The starting design is a nanobody against a bacterial HEPN domain-containing protein, and it sits mainly along a helix near the target's N-terminus.

Target: MKHDAAVGNALVLYRLESAGEKLTAAKDLLENKHYKDSVSRSYYAIFTAARALLATRQLDSSKHSGVISLFNQHFVKNGFICKDASKWLERAKLYREQADYGDFYIVSREEAEAQIKSATQFIEEVEKAIEKTK

Starting nanobody: QVQLQESGGGLVQAGGSLRLSCAASGRTSGIVVMGWFRQAPGTEREFVAAITTSGASTYYADSVKGRFTISIDKAKNTVYLQMNSLKPEDTAVYYCAALVQRGDDVFPAYWGQGTQVTVSS

This is the structural model for those sequences.
């Protein structure tokens, strides 16, 4: 799905704020020992931030795999954003898929902490990349 | 439906100030971003500034950064643009826009009718 180029900057702003809110929620859930929910929030923080970067070029997809494909094709392959960002996004997709399809999936505190770290780094790299598009 | 009404435009000398207002009415509960755009004759509509309805995040075009300030009064569903140190190149019709969220999707903006700002040298 594409959107009007004129409103792209406003959409980027909203998605970055939303990603930050999801990261804050992930940290709160970790503190309260809700590790599965914490990993879920970290995952959506990463995904929402990826969509923020895609919005700088009026790109979007209704599927997580589509978001990852567009992100890699338009920003990672050409070195616009570091390869670690691709790894964090792909890993987050895998964790979401395990949570959605694993009947007895259990999340450790260490996994939740690692995902918060990955999401924090991902958002930082996306913010740098968005600044470069200006 | 969302209706947007801009006000506060006018004629001002270079170096002067104006404050634009945009009141939102109708089904406003889904509005997540409000912003200002402008269009001079013969040009494309360009982004000026945006604010999230929480008020926590703002963003400005480089051409207005440091001179313009966007703010929101959530109780009145009204966004403001304080324009200082105005220049003749700021002359344009200024449009208010609102982005509405539905689920995980953000729909295209609703637009106001515009208010003219003219900056004389």
């Amino acid at each position: 799905m594409k959107h009007d180029a004129a409103v792209g900057n406003a959409l980027v702003l909203y998605r970055l704020e939303s990603a930050g809110e999801k990261l804050t929620a992930a940290k709160d859930l970790l503190e309260n020992k809700h590790y599965k929910d914490s990993v879920s929030r970290s995952y959506y923080a990463i995904f929402t931030a990826a969509r923020a970067l895609l919005a700088t070029r009026q790109l979007d997809s209704s599927k997580h795999s589509g978001v990852i494909s567009l992100f890699n094709q338009h920003f990672v392959k050409n070195g616009f954003i570091c390869k670690d960002a691709s790894k964090w996004l792909e890993r987050a997709k895998l964790y979401r898929e395990q949570a959605d399809y694993g009947d007895f999936y259990i999340v450790s505190r260490e996994e939740a902490e690692a995902q918060i770290k990955s999401a924090t780094q991902f958002i930082e790299e996306v913010e740098k990349a968005i600044e470069k598009t200006k | 439906q969302v209706q947007l009404q801009e006000s506060g435009g006018g004629l001002v000398q270079a170096g002067g100030s104006l404050r634009l207002s945009c009141a939102a009415s109708g089904r406003t509960s889904g509005i997540v971003v409000m912003g200002w755009f402008r269009q001079a004759p013969g040009t494309e509509r360009e982004f000026v500034a945006a604010i999230t309805t929480s008020g926590a995040s703002t963003y400005y075009a480089d051409s207005v950064k440091g001179r313009f300030t966007i703010s929101i009064d959530k109780a009145k569903n009204t966004v403001y643009l304080q324009m200082n140190s105005l220049k003749p190149e700021d002359t344009a019709v200024y449009y208010c826009a609102a982005l509405v969220q539905r689920g995980d999707d953000v729909f295209p903006a609703y637009w106001g009718q515009g208010t003219q700002v003219t900056v004389s040298s």

All structures and outcomes here are computed predictions, and none has been tested experimentally. Numbering runs sequentially along each chain, not by an antibody scheme.

Nanobody framework residues F37, F47 and W111 cover the target's A6, V7 and N9. CDR1 and CDR3 gather around target A10, L11 and Y14. CDR2 lies over target L13, with T52, S54 and S57 hydrogen bonding to target E17 and Y59 reaching the target's terminal K134. This design is the first reference, and each mutant is made from and compared with the best so far.

Y59D, in CDR2, is predicted to improve binding greatly. The tyrosine lay against target N9, L13 and K134 and hydrogen bonded to the lysine. Aspartate gives up N9, keeps L13 and forms a salt bridge with K134, so charge pairing appears to be worth more here than aromatic surface. This mutant becomes the reference.

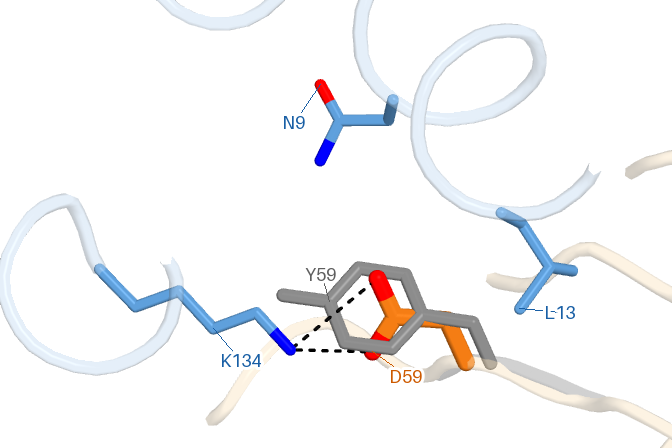
Y59D beside target N9, L13 and K134, with the old side chain gray, the new one orange and target residues blue. In every panel, a dashed line is a polar contact in that particular model; a bond that most other predictions lack is treated as absent in the text.

V32I in CDR1, T52A in CDR2 and L99I in CDR3 together score far below the reference. The mutant cannot be placed reliably, so its contacts are unknown. Originally V32 met target Y14, and L99 covered target V7, A10 and L11. Alanine cannot make T52's hydrogen bond to target E17, a plausible cost, but the mutations are not separated.

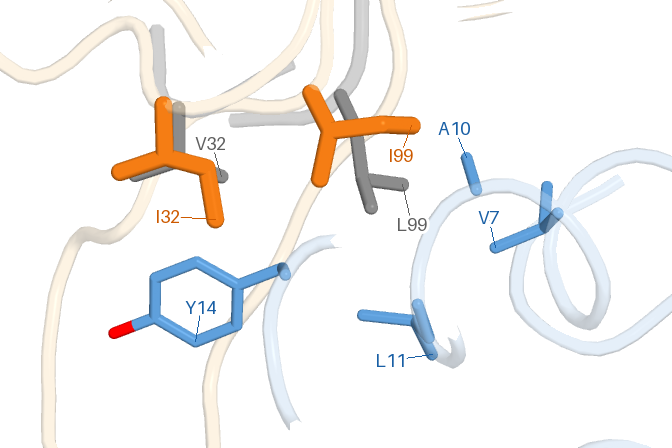
L99I and V32I with target V7, A10, L11 and Y14.

S57G, in CDR2, is predicted to impair binding. Serine rested against target L13 and E17, bonding to the glutamate through both backbone and side chain. Glycine only grazes them. Losing the hydroxyl, and perhaps loosening the loop, probably explains the drop.

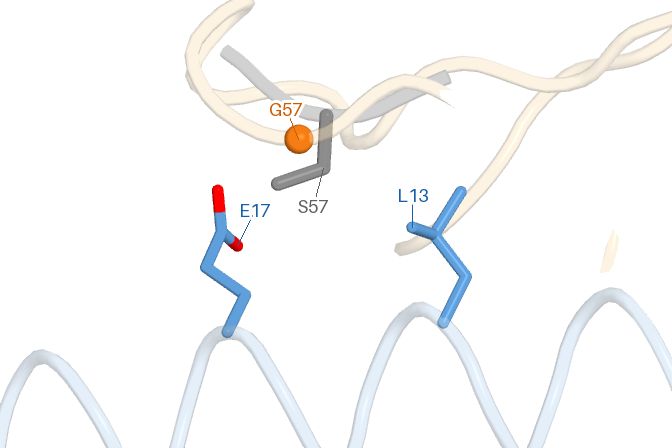
S57G with target L13 and E17.

A50I and T58S in CDR2, with L99I, score level with the reference, which stays. I50 gains contact with target N9 and L13, while position 58 remains peripheral. I99 trades target L11 for A6. Elsewhere, nanobody D104 pairs with target R51, but V33 leaves target Y14 and D59 leaves target L13. Gains and losses may simply cancel.

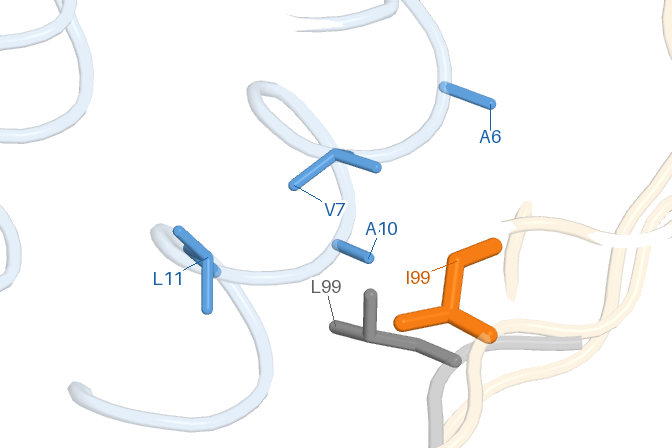
L99I with target A6, V7, A10 and L11.

The mutant combining S54K and S57N in CDR2 with D104E in CDR3 is predicted to bind more tightly. K54 exchanges serine's hydrogen bond to target E17 for a salt bridge with target E21, a helical turn further along. N57 loses serine's packing but still hydrogen bonds to E17, as the nanobody's G55 backbone now does too. Position 104, previously just brushing target R51, has no lasting partner. The new charge pair is the likeliest benefit, though it is not isolated. All three mutations join Y59D in the new reference.

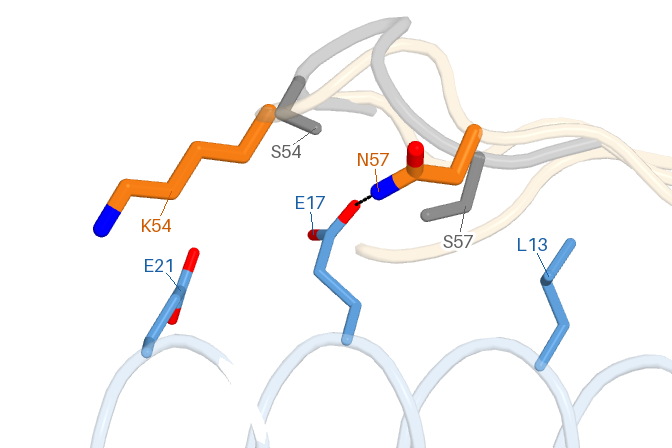
S57N and S54K with target L13, E17 and E21.

V32M, D59G and F107L, one in each CDR, score below this reference. M32 still meets target Y14, but G59 loses the salt bridge to target K134. L107 only skims target V7 and L11, where phenylalanine sat against L11 and Y14. CDR3 finds other contacts, D105 with target R15 and V106 with target Y14, while A109 leaves target V7. The missing aspartate is a reasonable suspect.

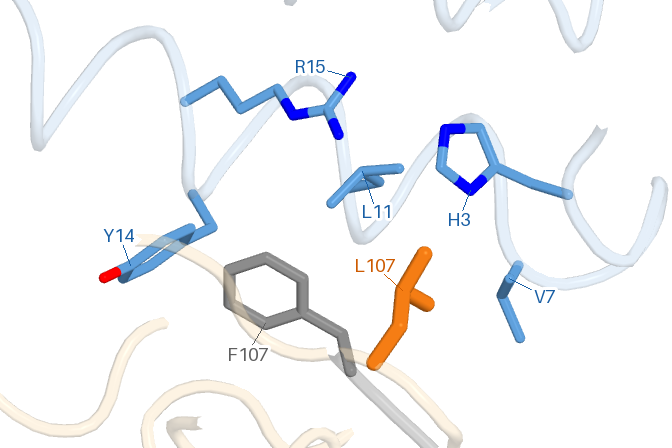
F107L with target H3, V7, L11, Y14 and R15.

With T52L alone, the nanobody is predicted to bind more weakly. Leucine keeps contact with target L13 and E17 and adds Y14, but cannot hydrogen bond to E17. The nanobody's G55 also loses its bond to E17, and K54 no longer lies against target E21. A small polar residue seems to seat CDR2 better than a larger hydrophobic one.

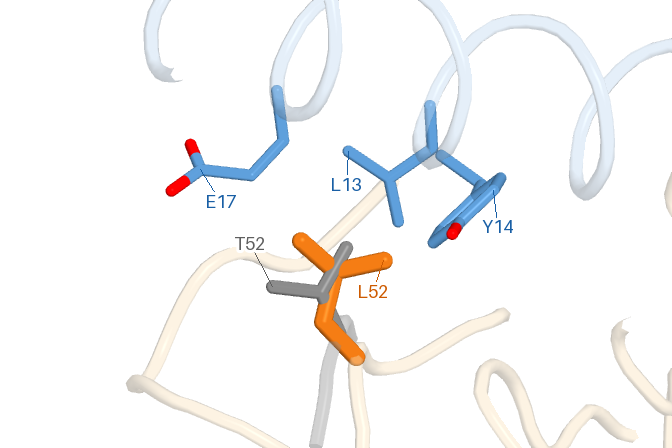
T52L with target L13, Y14 and E17.

T52I, together with L99M and V106W in CDR3, is predicted to impair binding severely, and no dependable complex emerges. Isoleucine again removes the hydroxyl that bonded to target E17. Methionine changes the fit over target V7, A10 and L11, and tryptophan adds bulk where valine touched target M1. Any of these could contribute.

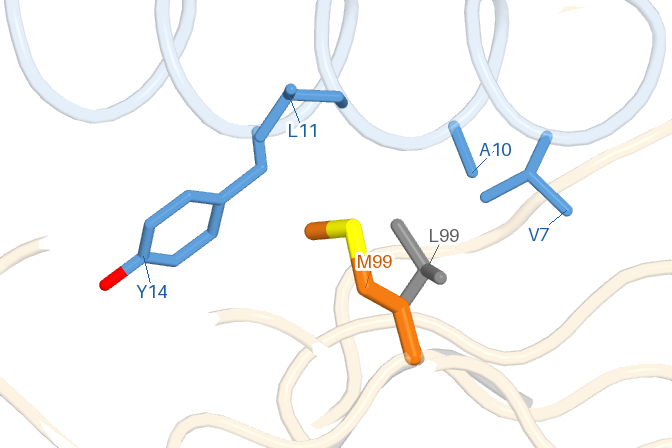
L99M with target V7, A10, L11 and Y14.

I51L in CDR2, with L99I and V106F, scores below the reference. Position 51 stays marginal to target L13, and I99 meets the same target residues as leucine did. F106 loses valine's contact with target M1, but so small a change hardly explains the result.

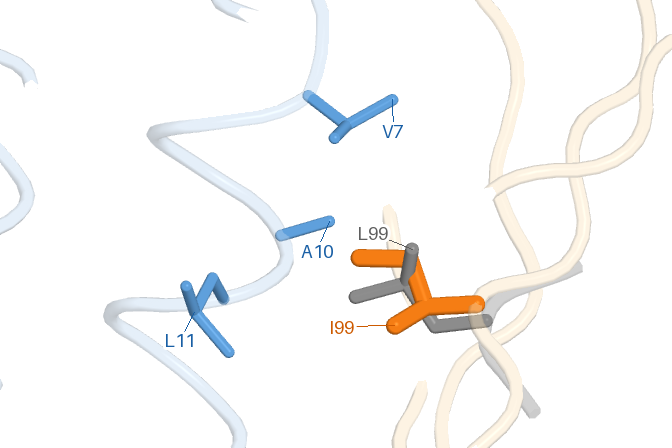
L99I with target V7, A10 and L11.

V106W on its own leaves predicted binding essentially unchanged and is not kept. Tryptophan only brushes target M1, and nanobody L99 loses target V7. Position 106 therefore looks tolerant, which points to T52I, L99M or the combination as the trouble in the earlier tryptophan mutant.

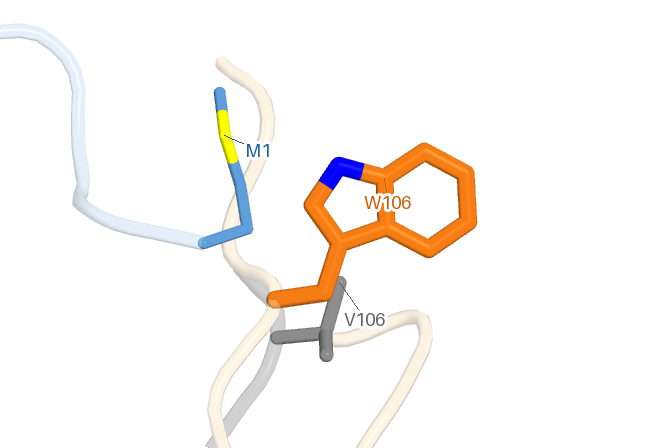
V106W with target M1.

V33L in CDR1, with T52R and F107Y, scores far below the reference, and its placement is too uncertain to read. V33 fitted against target A10 and Y14, and F107 against target L11 and Y14. Arginine might seem a natural partner for target E17, but it is much longer than threonine. Crowding there or at position 33 is a possible cause.

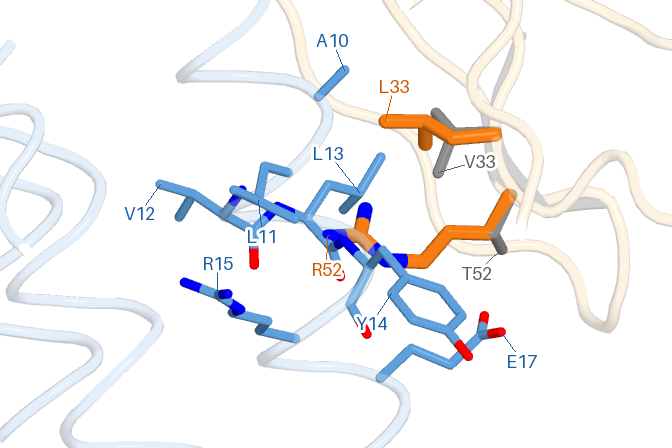
T52R and V33L, with the mutant overlaid on the earlier design's pose, beside target A10, L13, Y14 and E17.

The reversion D59Y is predicted to weaken binding sharply. Tyrosine recovers target N9 and lies against L13 and K134, but the salt bridge is gone, and nanobody A109 leaves target V7. This mirrors the first mutant and supports the value of a negative charge beside the target's lysine.

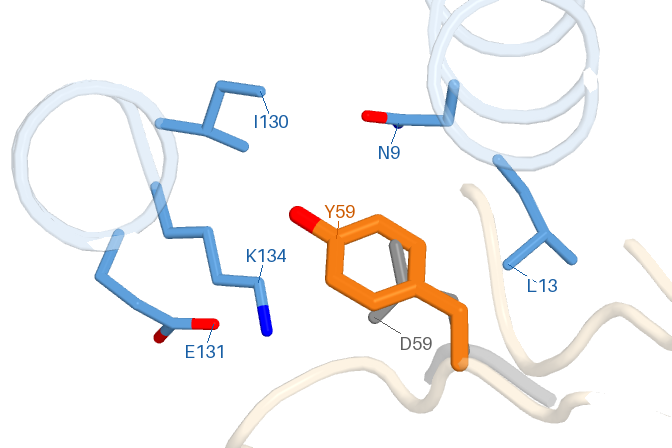
D59Y with target N9, L13, I130, E131 and K134.

T52S and T58V in CDR2, combined with L99Y, are predicted to bind far more weakly, with no trustworthy binding geometry. Serine retains a hydroxyl that could serve target E17, and position 58 was barely involved. A tyrosine may be too large for leucine's place over target V7, A10 and L11, although the loss of threonine's methyl at 52 could also matter.

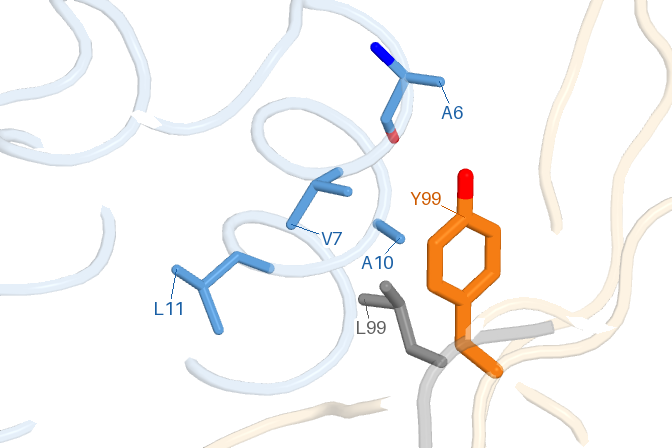
L99Y with target A6, V7, A10 and L11.

F107N scores about the same as the reference and is not carried forward. Asparagine abandons target L11 and Y14 and only grazes M1 and H3. Nanobody Q101 loses its hydrogen bond to target Y14, and A109 leaves target V7. In exchange, V106 moves onto Y14, while E104 and D105 form salt bridges with target K22 and R15. CDR3 apparently can compensate for losing the ring.

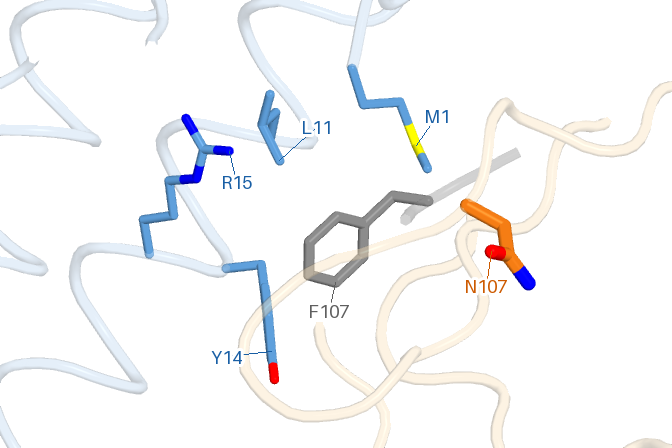
F107N with target M1, L11, Y14 and R15.

G55K and D59Y in CDR2, with D105N in CDR3, are predicted to impair binding. K55 lies along target E17 and E21 but loses glycine's backbone bond. Y59 again forfeits the salt bridge to target K134, and N105 reduces a salt bridge with target R51 to a hydrogen bond. Since D59Y alone costs more, the other two mutations together may offset some of it.

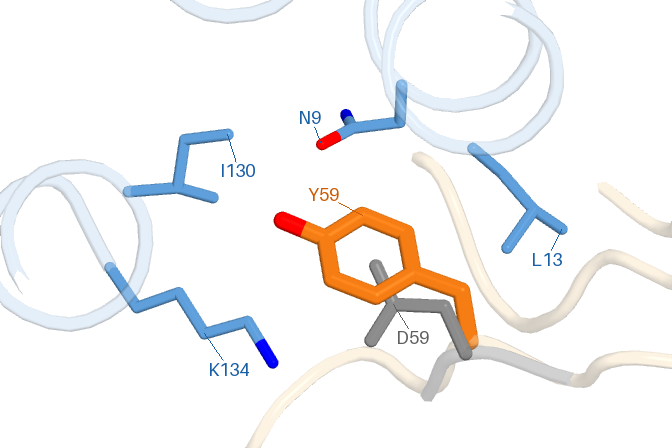
D59Y with target N9, L13, I130 and K134.

V32L, D105K and F107Y score far below the reference, and the complex is not modelled with any certainty. Positions 32 and 107 both bordered target Y14, where added bulk may fit poorly. Lysine at 105 replaces the partner of target R51 with a like charge, so repulsion is another candidate.

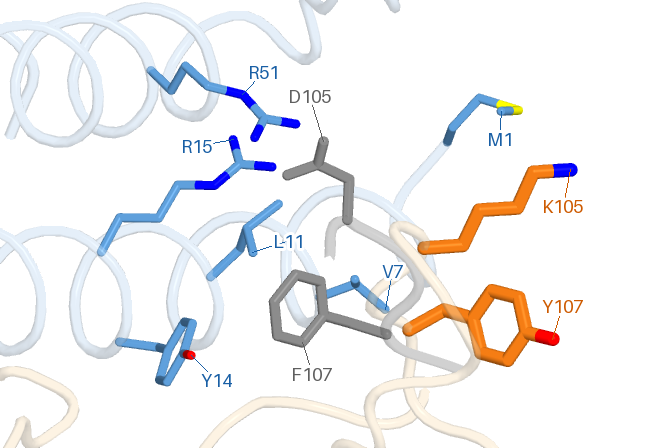
F107Y and D105K with target L11, Y14, R15 and R51.

The mutant carrying K54S, plus R102V and P108Q in CDR3, is predicted to bind more weakly. S54 returns to target E17 and gives up the salt bridge with E21. N57 settles against E17, but G55 loses its bond there and F37 leaves target V7. Positions 102 and 108 have no persistent target contact before or after. That implicates the lysine, although changing a proline could reshape CDR3.

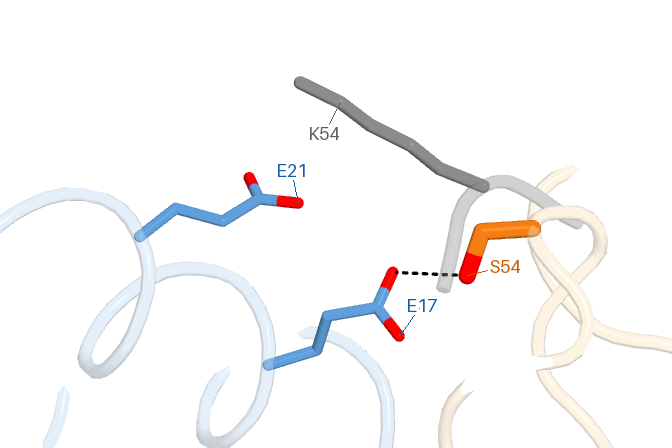
K54S with target E17 and E21.

I51K and N57D in CDR2, with L99I, are predicted to impair binding greatly. K51 remains at the margin of target L13, and I99 keeps only target A10. D57 contacts target L13 and bonds to E17 through its backbone, but puts a carboxylate beside that glutamate. The K54 salt bridge and G55 hydrogen bond both disappear. Repulsion may be unseating CDR2, though lysine at a normally inward-facing position could also disturb it.

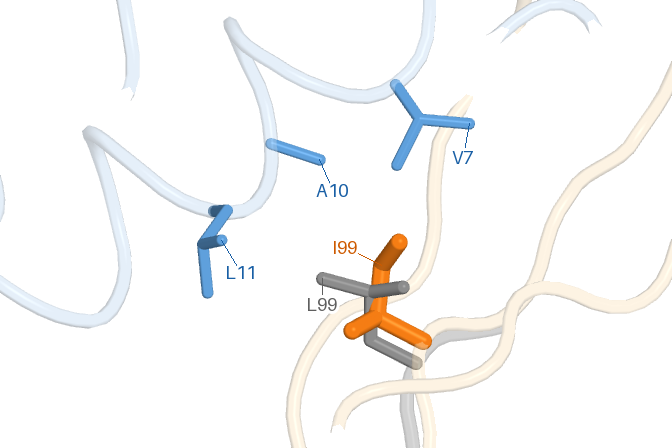
L99I with target V7, A10 and L11.

The best design overall carries S54K, S57N, Y59D and D104E. It is predicted to bind far more tightly than the start, with a confidently modelled interface.

Final nanobody: QVQLQESGGGLVQAGGSLRLSCAASGRTSGIVVMGWFRQAPGTEREFVAAITTKGANTDYADSVKGRFTISIDKAKNTVYLQMNSLKPEDTAVYYCAALVQRGEDVFPAYWGQGTQVTVSS

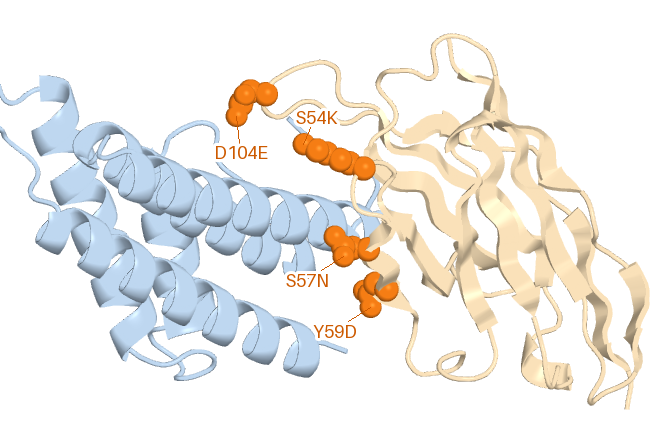
The final complex, with the target pale blue, the nanobody pale orange and side chains that differ from the start as orange spheres.

For this target, the predictions favor a CDR2 that matches the charges along the site. The best evidence is for aspartate at 59, opposite target K134. Lysine at 54 opposite target E21 also looks useful, though it never changed alone. Target E17 is best served by neutral hydrogen bond donors: threonine at 52, asparagine or serine at 57, and the backbone of G55. Every mutant that replaced T52 scored lower.

Over target A6, V7, A10, L11 and Y14, the predictions favor keeping the modest hydrophobic side chains of V32, V33 and L99, flanked by framework F37 and W111. Nanobody D105 suits target R51, while positions 106 and 107 accept some very different side chains. The things to avoid are bulk at 52 and loss of the acid at 59. On weaker evidence, from combined mutations, so are glutamate-facing negative charge at 57, positive charge at 105 and larger residues at 33 or 99.